# Mutating a nanobody against a helical surface of a DUF1844 protein

A largely helical surface that mixes hydrophobic, polar and charged side chains poses a chemical problem: a binder must cover the nonpolar patches without stranding their polar neighbours away from water. Here that surface belongs to a DUF1844 domain-containing protein from a Poribacteria bacterium.

Target sequence: MDERKKGELPPVTFIGFVTTLANTAFAYMGGMEDTQTKKPVIDLNLARHTIDTLDMLKEKTKGNLTEDEERFLENVLFTLKMTFVRISTEQEKKEREDEDRGDIGHAHPKESTESA

Starting nanobody: QVQLVESGGGLVQAGGSLRLSCAASGSISNVFLEGWYRQAPGKQRELVATIFSNGSTDYADSVKGRFTISRDNAKNTVYLQMNSLKPEDTAVYYCRHIYTSGNRYYDYWGQGTQVTVSS

Folding the sequences together gives this model.
């Protein structure tokens, strides 16, 4: 049954806004599918940018948040940063595995070479 | 006034499957995150799977490809389908709900359900 209400927007709250940013960051970390390629969207630069936005909000709102707002923002930042590290590590591991299959004579995987 | 009711745990042989359920009762405005965590004896509680309000999911490496988290919005219930179970999956499994209502934040945990995988 399609019972969604269309066009209705939630009340504007700090926690609601933080939730929106968190979902955006997670979508860039493989939480949504690209409609053209049908593969997960991973854009760590955009994910980091969104996480940095939340960090900036934490700094700008210091001393001016309710206890609930502060704890939620801290939980969100912790969750996103842990996910970011996990996804970043998986991306580096995949790149190293691809390089190792062809890595006869490779000097060092982290230098300015193309990782190939 | 949200109550979390977990079910579906039990004893299963290695290679088997179980489906955990976590039903939330009461009035909920906005679910931000629902998830499953587990704690084996003598170990720290660890994340197993997470589902966000937008349907995005995330999994621990140890369960990726074997476990699937899903949500039935009509029943306000989150599931964890556990396939190809291994003895190391033995633990107490807890559901977690993080939701918001207005400008308030709530972080609830279920009571836990035992999963035991025999070799």
């Amino acid at each position: 049954m399609d019972e969604r209400k269309k066009g209705e927007l939630p009340p504007v709250t700090f926690i609601g806004f933080v939730t929106t940013l968190a979902n955006t960051a997670f979508a860039y970390m493989g939480g949504m599918e690209d409609t053209q390629t049908k593969k997960p969207v991973i854009d760590l630069n955009l994910a980091r940018h969104t996480i940095d936005t939340l960090d900036m909000l934490k700094e700008k709102t210091k001393g001016n948040l309710t206890e609930d707002e502060e704890r939620f923002l801290e939980n969100v930042l912790f969750t996103l940063k842990m996910t970011f590290v996990r996804i970043s590590t998986e991306q580096e591991k995949k790149e190293r595995e691809d390089e190792d299959r062809g890595d006869i004579g490779h000097a060092h995987p982290k230098e300015s070479t193309e990782s190939a | 006034q949200v109550q979390l009711v977990e079910s579906g745990g039990g004893l299963v042989q290695a290679g088997g499957s179980l489906r955990l359920s976590c039903a939330a009762s009461g009035s909920i405005s906005n679910v931000f995150l629902e998830g499953w965590y587990r704690q084996a004896p003598g170990k720290q509680r660890e994340l197993v799977a997470t589902i966000f309000s937008n349907g995005s999911t995330d999994y621990a490496d140890s369960v990726k490809g074997r476990f699937t988290i899903s949500r039935d919005n009509a029943k306000n219930t989150v599931y964890l389908q556990m396939n190809s179970l291994k003895p190391e999956d033995t633990a107490v499994y807890y559901c977690r709900h993080i939701y918001t209502s207005g400008n308030r934040y709530y972080d609830y945990w279920g009571q836990g359900t035992q999963v035991t995988v025999s070799s």

Numbering is sequential along each chain and follows no antibody scheme. Each round mutates the parent, the best design so far. All structures and effects on binding are computed, not measured.

## Round 1: N30S and R104K

N30S in CDR1 and R104K in CDR3 leave predicted binding essentially unchanged. Neither design can be placed reliably on the target, so there are no contacts to compare, and the starting nanobody remains the parent.

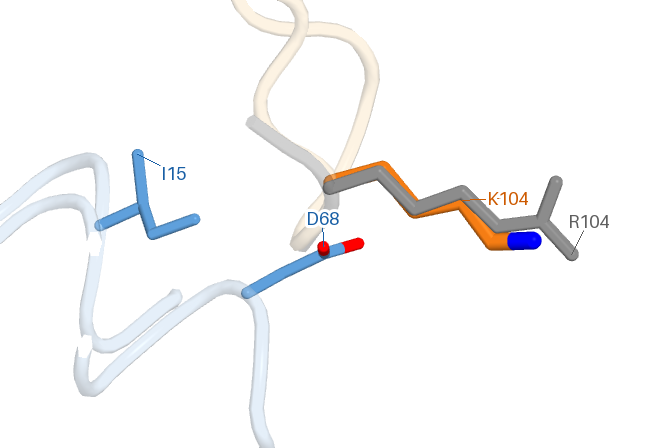
R104K is shown with target Ile15 and Asp68, with the old side chain gray, the new one orange and target residues blue. The close-ups each come from a single predicted structure, whose polar contacts are dashed; the text follows the consensus of the predictions, so the two can differ.

## Round 2: F32W, L33E and S56I

F32W and L33E in CDR1, with S56I in CDR2, are predicted to improve binding and are carried forward. A defined interface now emerges. Binder Trp32 rests against target Ala22, Phe26, Phe72 and Val76 and hydrogen-bonds to Asn75. Binder Ile56 meets target Phe26 and Gly31, while Glu33 grazes target Asn75 and Thr79. Tryptophan offers a larger ring system than phenylalanine and a hydrogen-bond donor, which plausibly suits this mixed patch, although its contribution is not isolated.

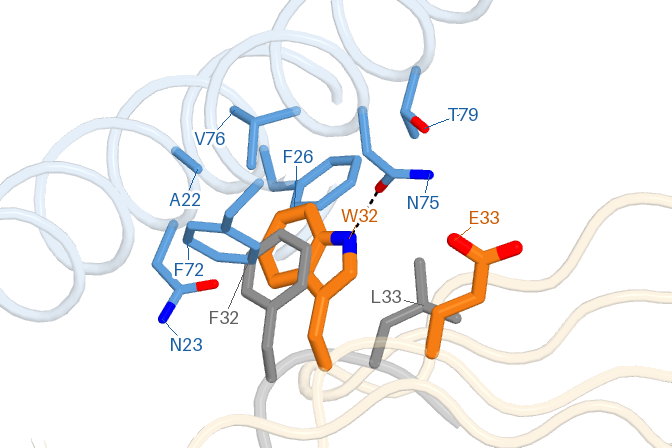
F32W and L33E are shown with target Ala22, Phe26, Phe72, Asn75, Val76 and Thr79.

## Round 3: W32M and N54P

With W32M in CDR1 and N54P in CDR2, the design comes out far behind in the prediction. Both original residues touch target Phe26, whereas the variant has no reliable placement. Methionine may not replace the broad indole surface, and proline may distort the loop.

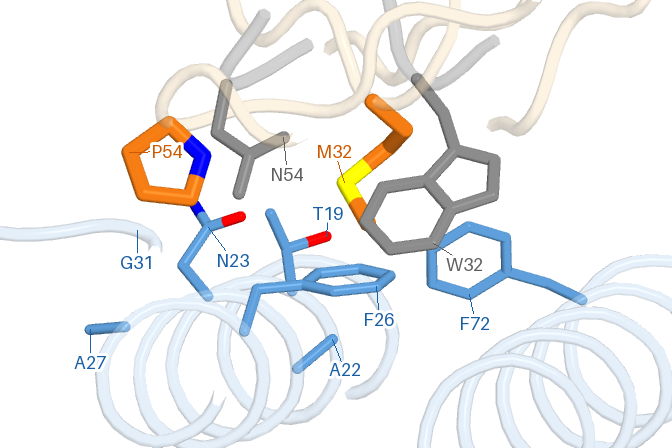
W32M and N54P appear with target Ala22, Asn23, Phe26 and Phe72.

## Round 4: S53T and I56W

The CDR2 mutations S53T and I56W make little predicted difference and are not kept. Binder residue 53 skims target Asn23 either way. Trp56 trades isoleucine's contacts with target Phe26 and Gly31 for Thr83, Arg86 and Ile87, perhaps an even exchange.

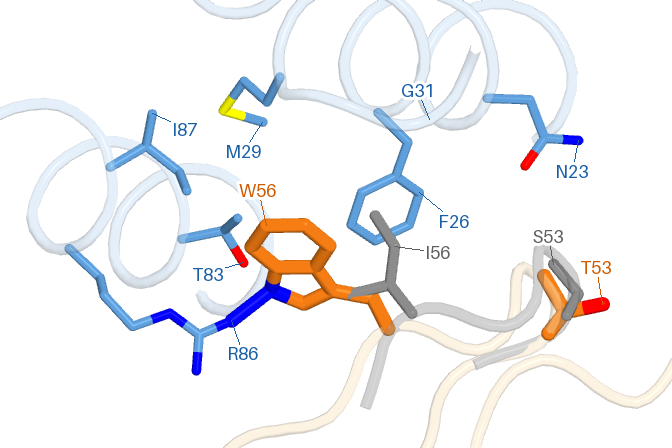
I56W and S53T are drawn with target Asn23, Phe26, Gly31, Thr83, Arg86 and Ile87.

## Round 5: I98Y and R104Y

I98Y and R104Y, both in CDR3, are predicted to impair binding severely. In the parent, Ile98 brushes target Asn75 and Arg104 forms a salt bridge with target Asp68. The variant cannot be positioned with confidence, possibly because it lacks that charge or crowds the loop with rings.

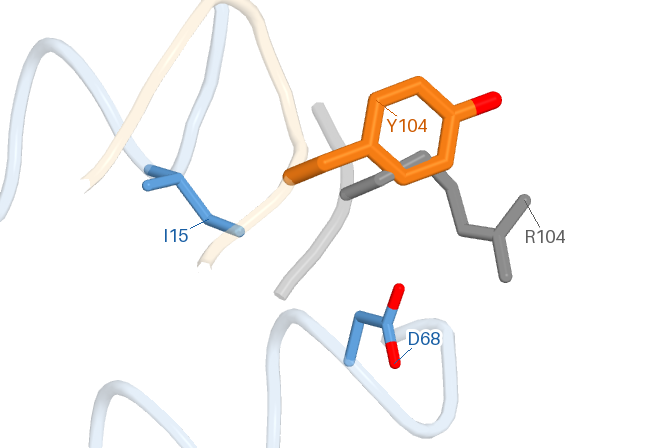
R104Y is shown with target Ile15 and Asp68.

## Round 6: W32Y and E33D

The prediction puts the CDR1 pair W32Y and E33D far behind. The interface around binder Trp32 is no longer well defined. Both replacements keep their chemical class but are smaller: tyrosine may cover less of the hydrophobic patch, and aspartate may fall short of target Asn75 and Thr79.

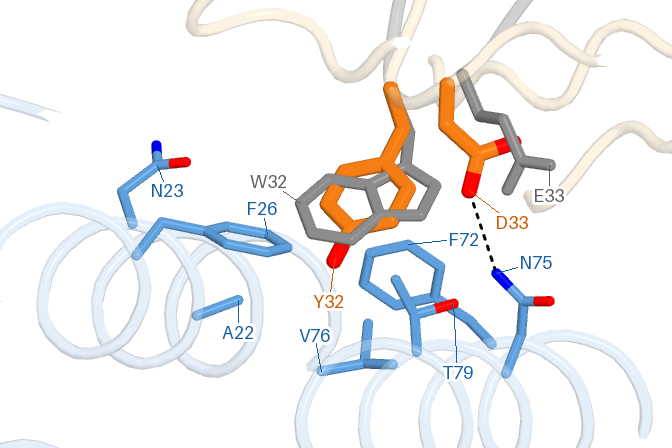
W32Y and E33D appear with target Ala22, Phe26, Phe72, Asn75 and Thr79.

## Round 7: S29R, N103G and Y105K

Predicted binding drops sharply with S29R in CDR1 and N103G and Y105K in CDR3. The parent's Ser29 has no consistent partner, but its Asn103 lies against target Thr13, Ile15 and Glu69, hydrogen-bonding to Glu69 and the backbone of Phe14 and Ile15. Binder Tyr105 covers target Asp68, Arg71 and Phe72. Losing these two CDR3 side chains may explain why no dependable complex emerges.

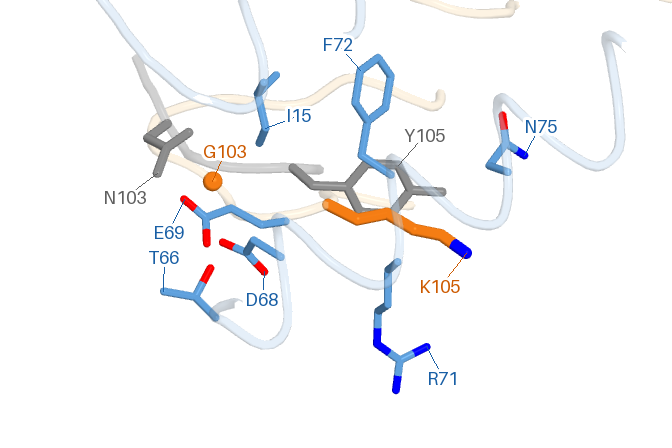
Y105K and N103G are overlaid on the parent's pose with target Ile15, Asp68, Glu69, Arg71 and Phe72.

## Round 8: D58E and D107E

D58E in CDR2 and D107E in CDR3 come out ahead in the prediction, giving a new parent. Binder Asp58 only just reaches target Arg86. Glu58, one methylene longer, forms a salt bridge with it, hydrogen-bonds to target Thr83 and contacts Met82. The binder's framework Leu47 also gains contact with target Met82. Binder residue 107 has no stable partner in either design, so the added reach at 58 is the likelier cause.

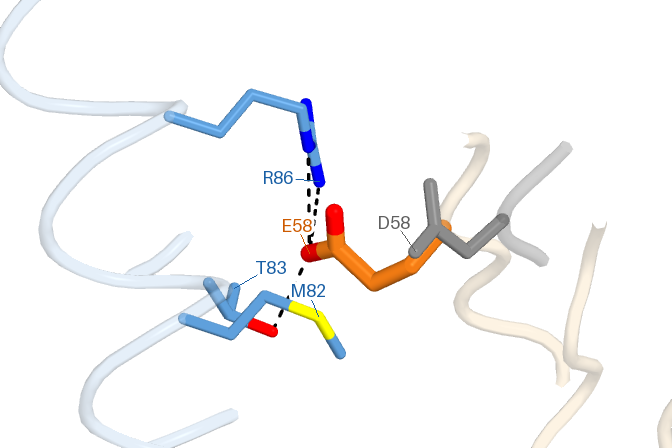
D58E is drawn with target Met82, Thr83 and Arg86.

## Round 9: I56K and R96Q

Together, I56K in CDR2 and R96Q in CDR3 are predicted to impair binding greatly. The parent's Ile56 lies against target Phe26 and Gly31, and its Arg96 lightly touches target Asn75. The variant's placement is uncertain. A charge may be unwelcome beside the target's phenyl ring, though losing arginine could also matter.

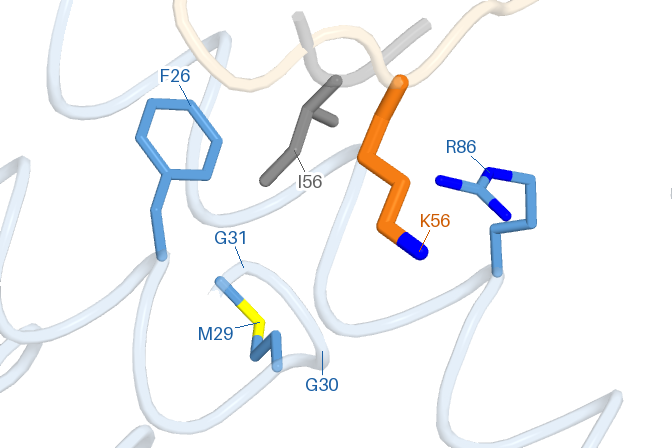
I56K is shown with target Phe26, Met29, Gly30, Gly31 and Arg86.

## Round 10: F52V and S53H

F52V and S53H in CDR2 put the design far ahead in the prediction, and it becomes the parent. Binder Val52 keeps contact with target Phe26 but gives up Thr79. His53 hydrogen-bonds to target Asn23, where serine has no lasting contact. Binder Glu33 and Arg96 gain hydrogen bonds to target Thr79 and Asn75, respectively, while Trp32 loses its bond to target Asn75 and settles against Asn23. The smaller valine may make room for these polar pairings, but the two mutations are not tested separately.

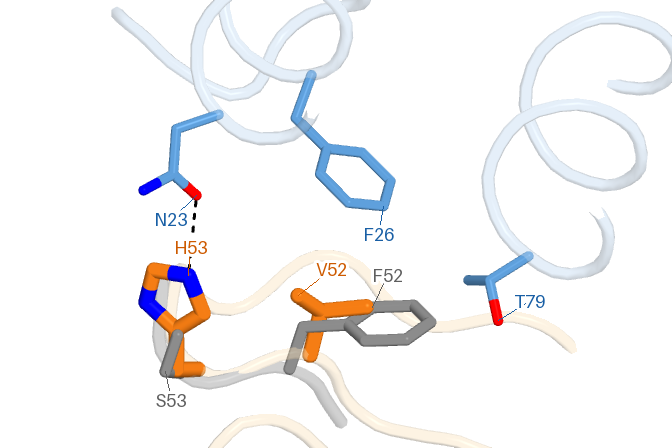
F52V and S53H appear with target Asn23, Phe26 and Thr79.

## Round 11: S101D and R104K

S101D and R104K in CDR3 come out level in the prediction, so the parent stays. Binder residue 101 remains unengaged, and Lys104 loses the salt bridge to target Asp68. Binder Thr100 and Asn103 release target Ile15, while Gly102 gains a backbone-to-backbone hydrogen bond with target Gly16, which may compensate.

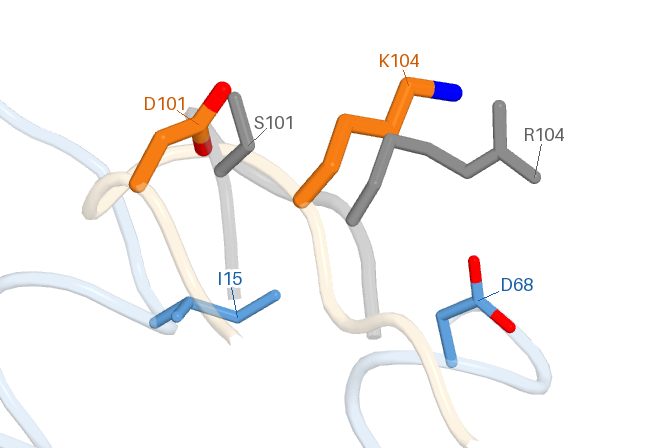
R104K and S101D are drawn with target Ile15 and Asp68.

## Round 12: I56A and E58F

A large predicted loss follows I56A and E58F in CDR2. Binder Ala56 no longer reaches target Phe26. Phe58 still touches target Met82 and Arg86 but cannot supply glutamate's hydrogen bond or salt bridge. Binder Tyr105 also loses its backbone hydrogen bond to target Asp68. A new salt bridge from binder Lys64 to target Glu90 apparently cannot offset these losses.

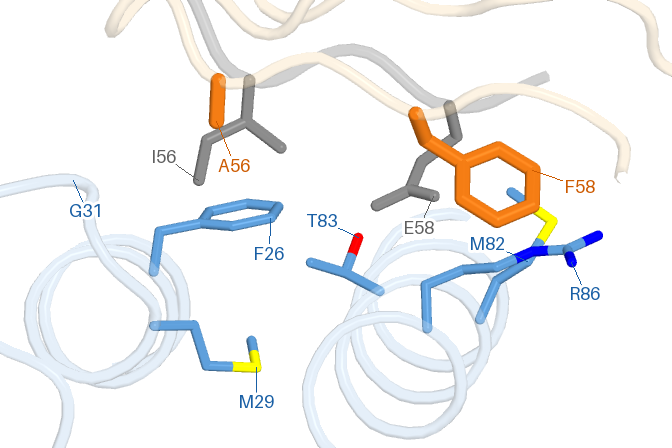
E58F and I56A are shown with target Phe26, Met82, Thr83 and Arg86.

## Round 13: V31I and R104K

Predicted binding hardly moves with V31I in CDR1 and R104K in CDR3, and neither is kept. Binder residue 31 has no regular partner before or after. Lys104 this time preserves the salt bridge to target Asp68, although binder Tyr105 loses its backbone hydrogen bond there. Either basic side chain seems acceptable at 104.

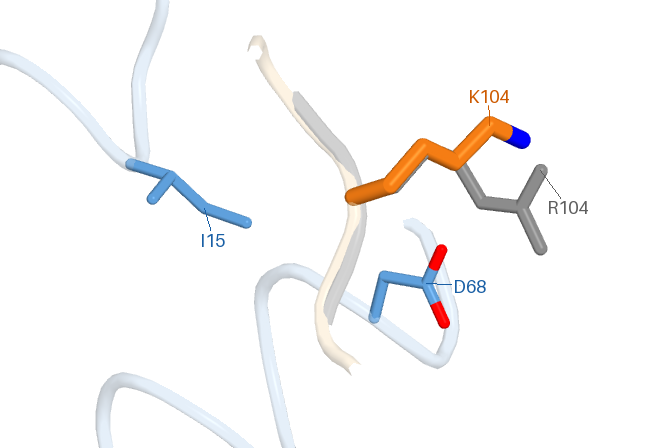
R104K appears with target Ile15 and Asp68.

## Round 14: V52P and Y105D

V52P in CDR2 with Y105D in CDR3 falls far behind in the prediction, leaving no trustworthy interface. Aspartate removes the ring that covers target Arg71 and Phe72 and would bring negative charge near Asp68. Proline could separately disturb the binder's backbone beside target Phe26.

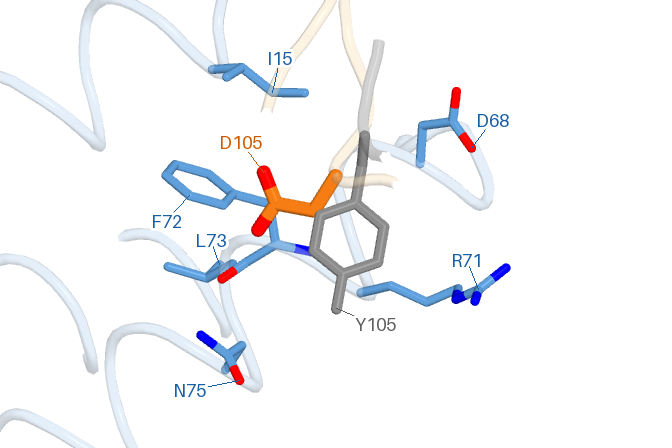
Y105D is overlaid on the parent's pose with target Asp68, Arg71 and Phe72.

## Round 15: V52I, E58P and R96N

V52I and E58P in CDR2, with R96N in CDR3, are predicted to impair binding substantially. Binder Pro58 only grazes target Thr79, Thr83 and Arg86, without glutamate's polar bonds, and Asn96 loses the hydrogen bond to target Asn75. Binder Ile52 adds contact with target Thr79 as Glu33 loses its bond there, and Ile56 gains target Gly30. The extra packing seems a poor exchange for the polar network.

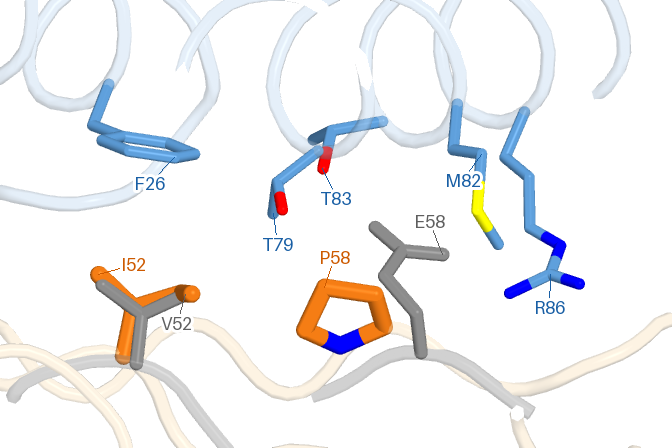
E58P and V52I are drawn with target Phe26, Thr79, Met82, Thr83 and Arg86.

## Round 16: W32L and N103M

With W32L in CDR1 and N103M in CDR3, the design trails far behind in the prediction and has no clear binding mode. Leucine probably cannot span tryptophan's footprint on target Thr19, Ala22, Asn23, Phe72 and Val76. Methionine lacks the amide that suits target Glu69 and the Ile15 backbone. Either loss could be responsible.

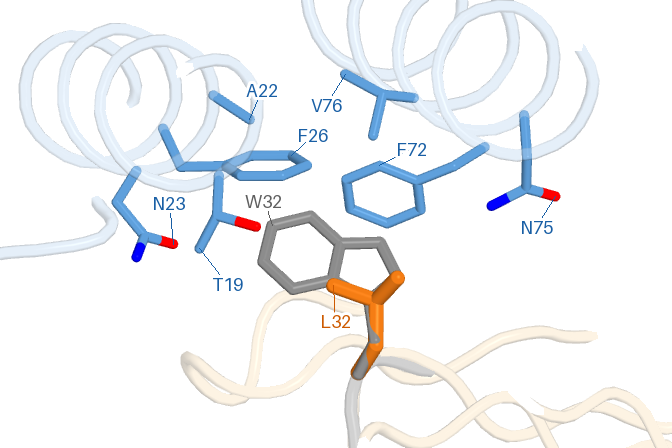
W32L is overlaid on the parent's pose with target Thr19, Ala22, Asn23, Phe72 and Val76.

## The resulting design

The best design comes from round 10. It carries F32W, L33E, F52V, S53H, S56I, D58E and D107E, has a confidently modelled interface and is predicted to bind far better than the start.

Final nanobody: QVQLVESGGGLVQAGGSLRLSCAASGSISNVWEEGWYRQAPGKQRELVATIVHNGITEYADSVKGRFTISRDNAKNTVYLQMNSLKPEDTAVYYCRHIYTSGNRYYEYWGQGTQVTVSS

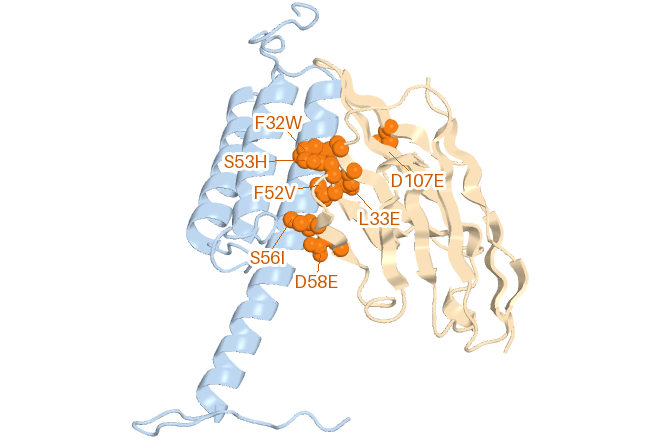
The final complex shows the target in pale blue, the binder in pale orange and the mutated side chains as orange spheres.

The predictions favor a binder with aromatic anchors surrounded by well-matched polar groups. Trp32 covers the target patch around Ala22, Phe72 and Val76, and Tyr105 lies over target Arg71 and Phe72. Hydrophobic Val52 and Ile56 meet target Phe26, while Leu47 meets target Phe78 and Met82.

Polar positions appear to need sufficient reach: binder Glu58 to target Thr83 and Arg86, His53 to Asn23, Glu33 to Asn75 and Thr79, Arg96 to Asn75, and Asn103 to Glu69 and the Ile15 backbone. In the final model, binder Arg104 and Glu107 form salt bridges with target Asp68 and Arg71, respectively.

On the binder, the predictions tolerate lysine at 104 and tryptophan at 56. Although the mutations are tested only in combination, the predictions argue against shrinking Trp32, replacing Asn103, stripping the charge from 58, 96 or 104, adding charge at 56 or 105, and putting proline in CDR2.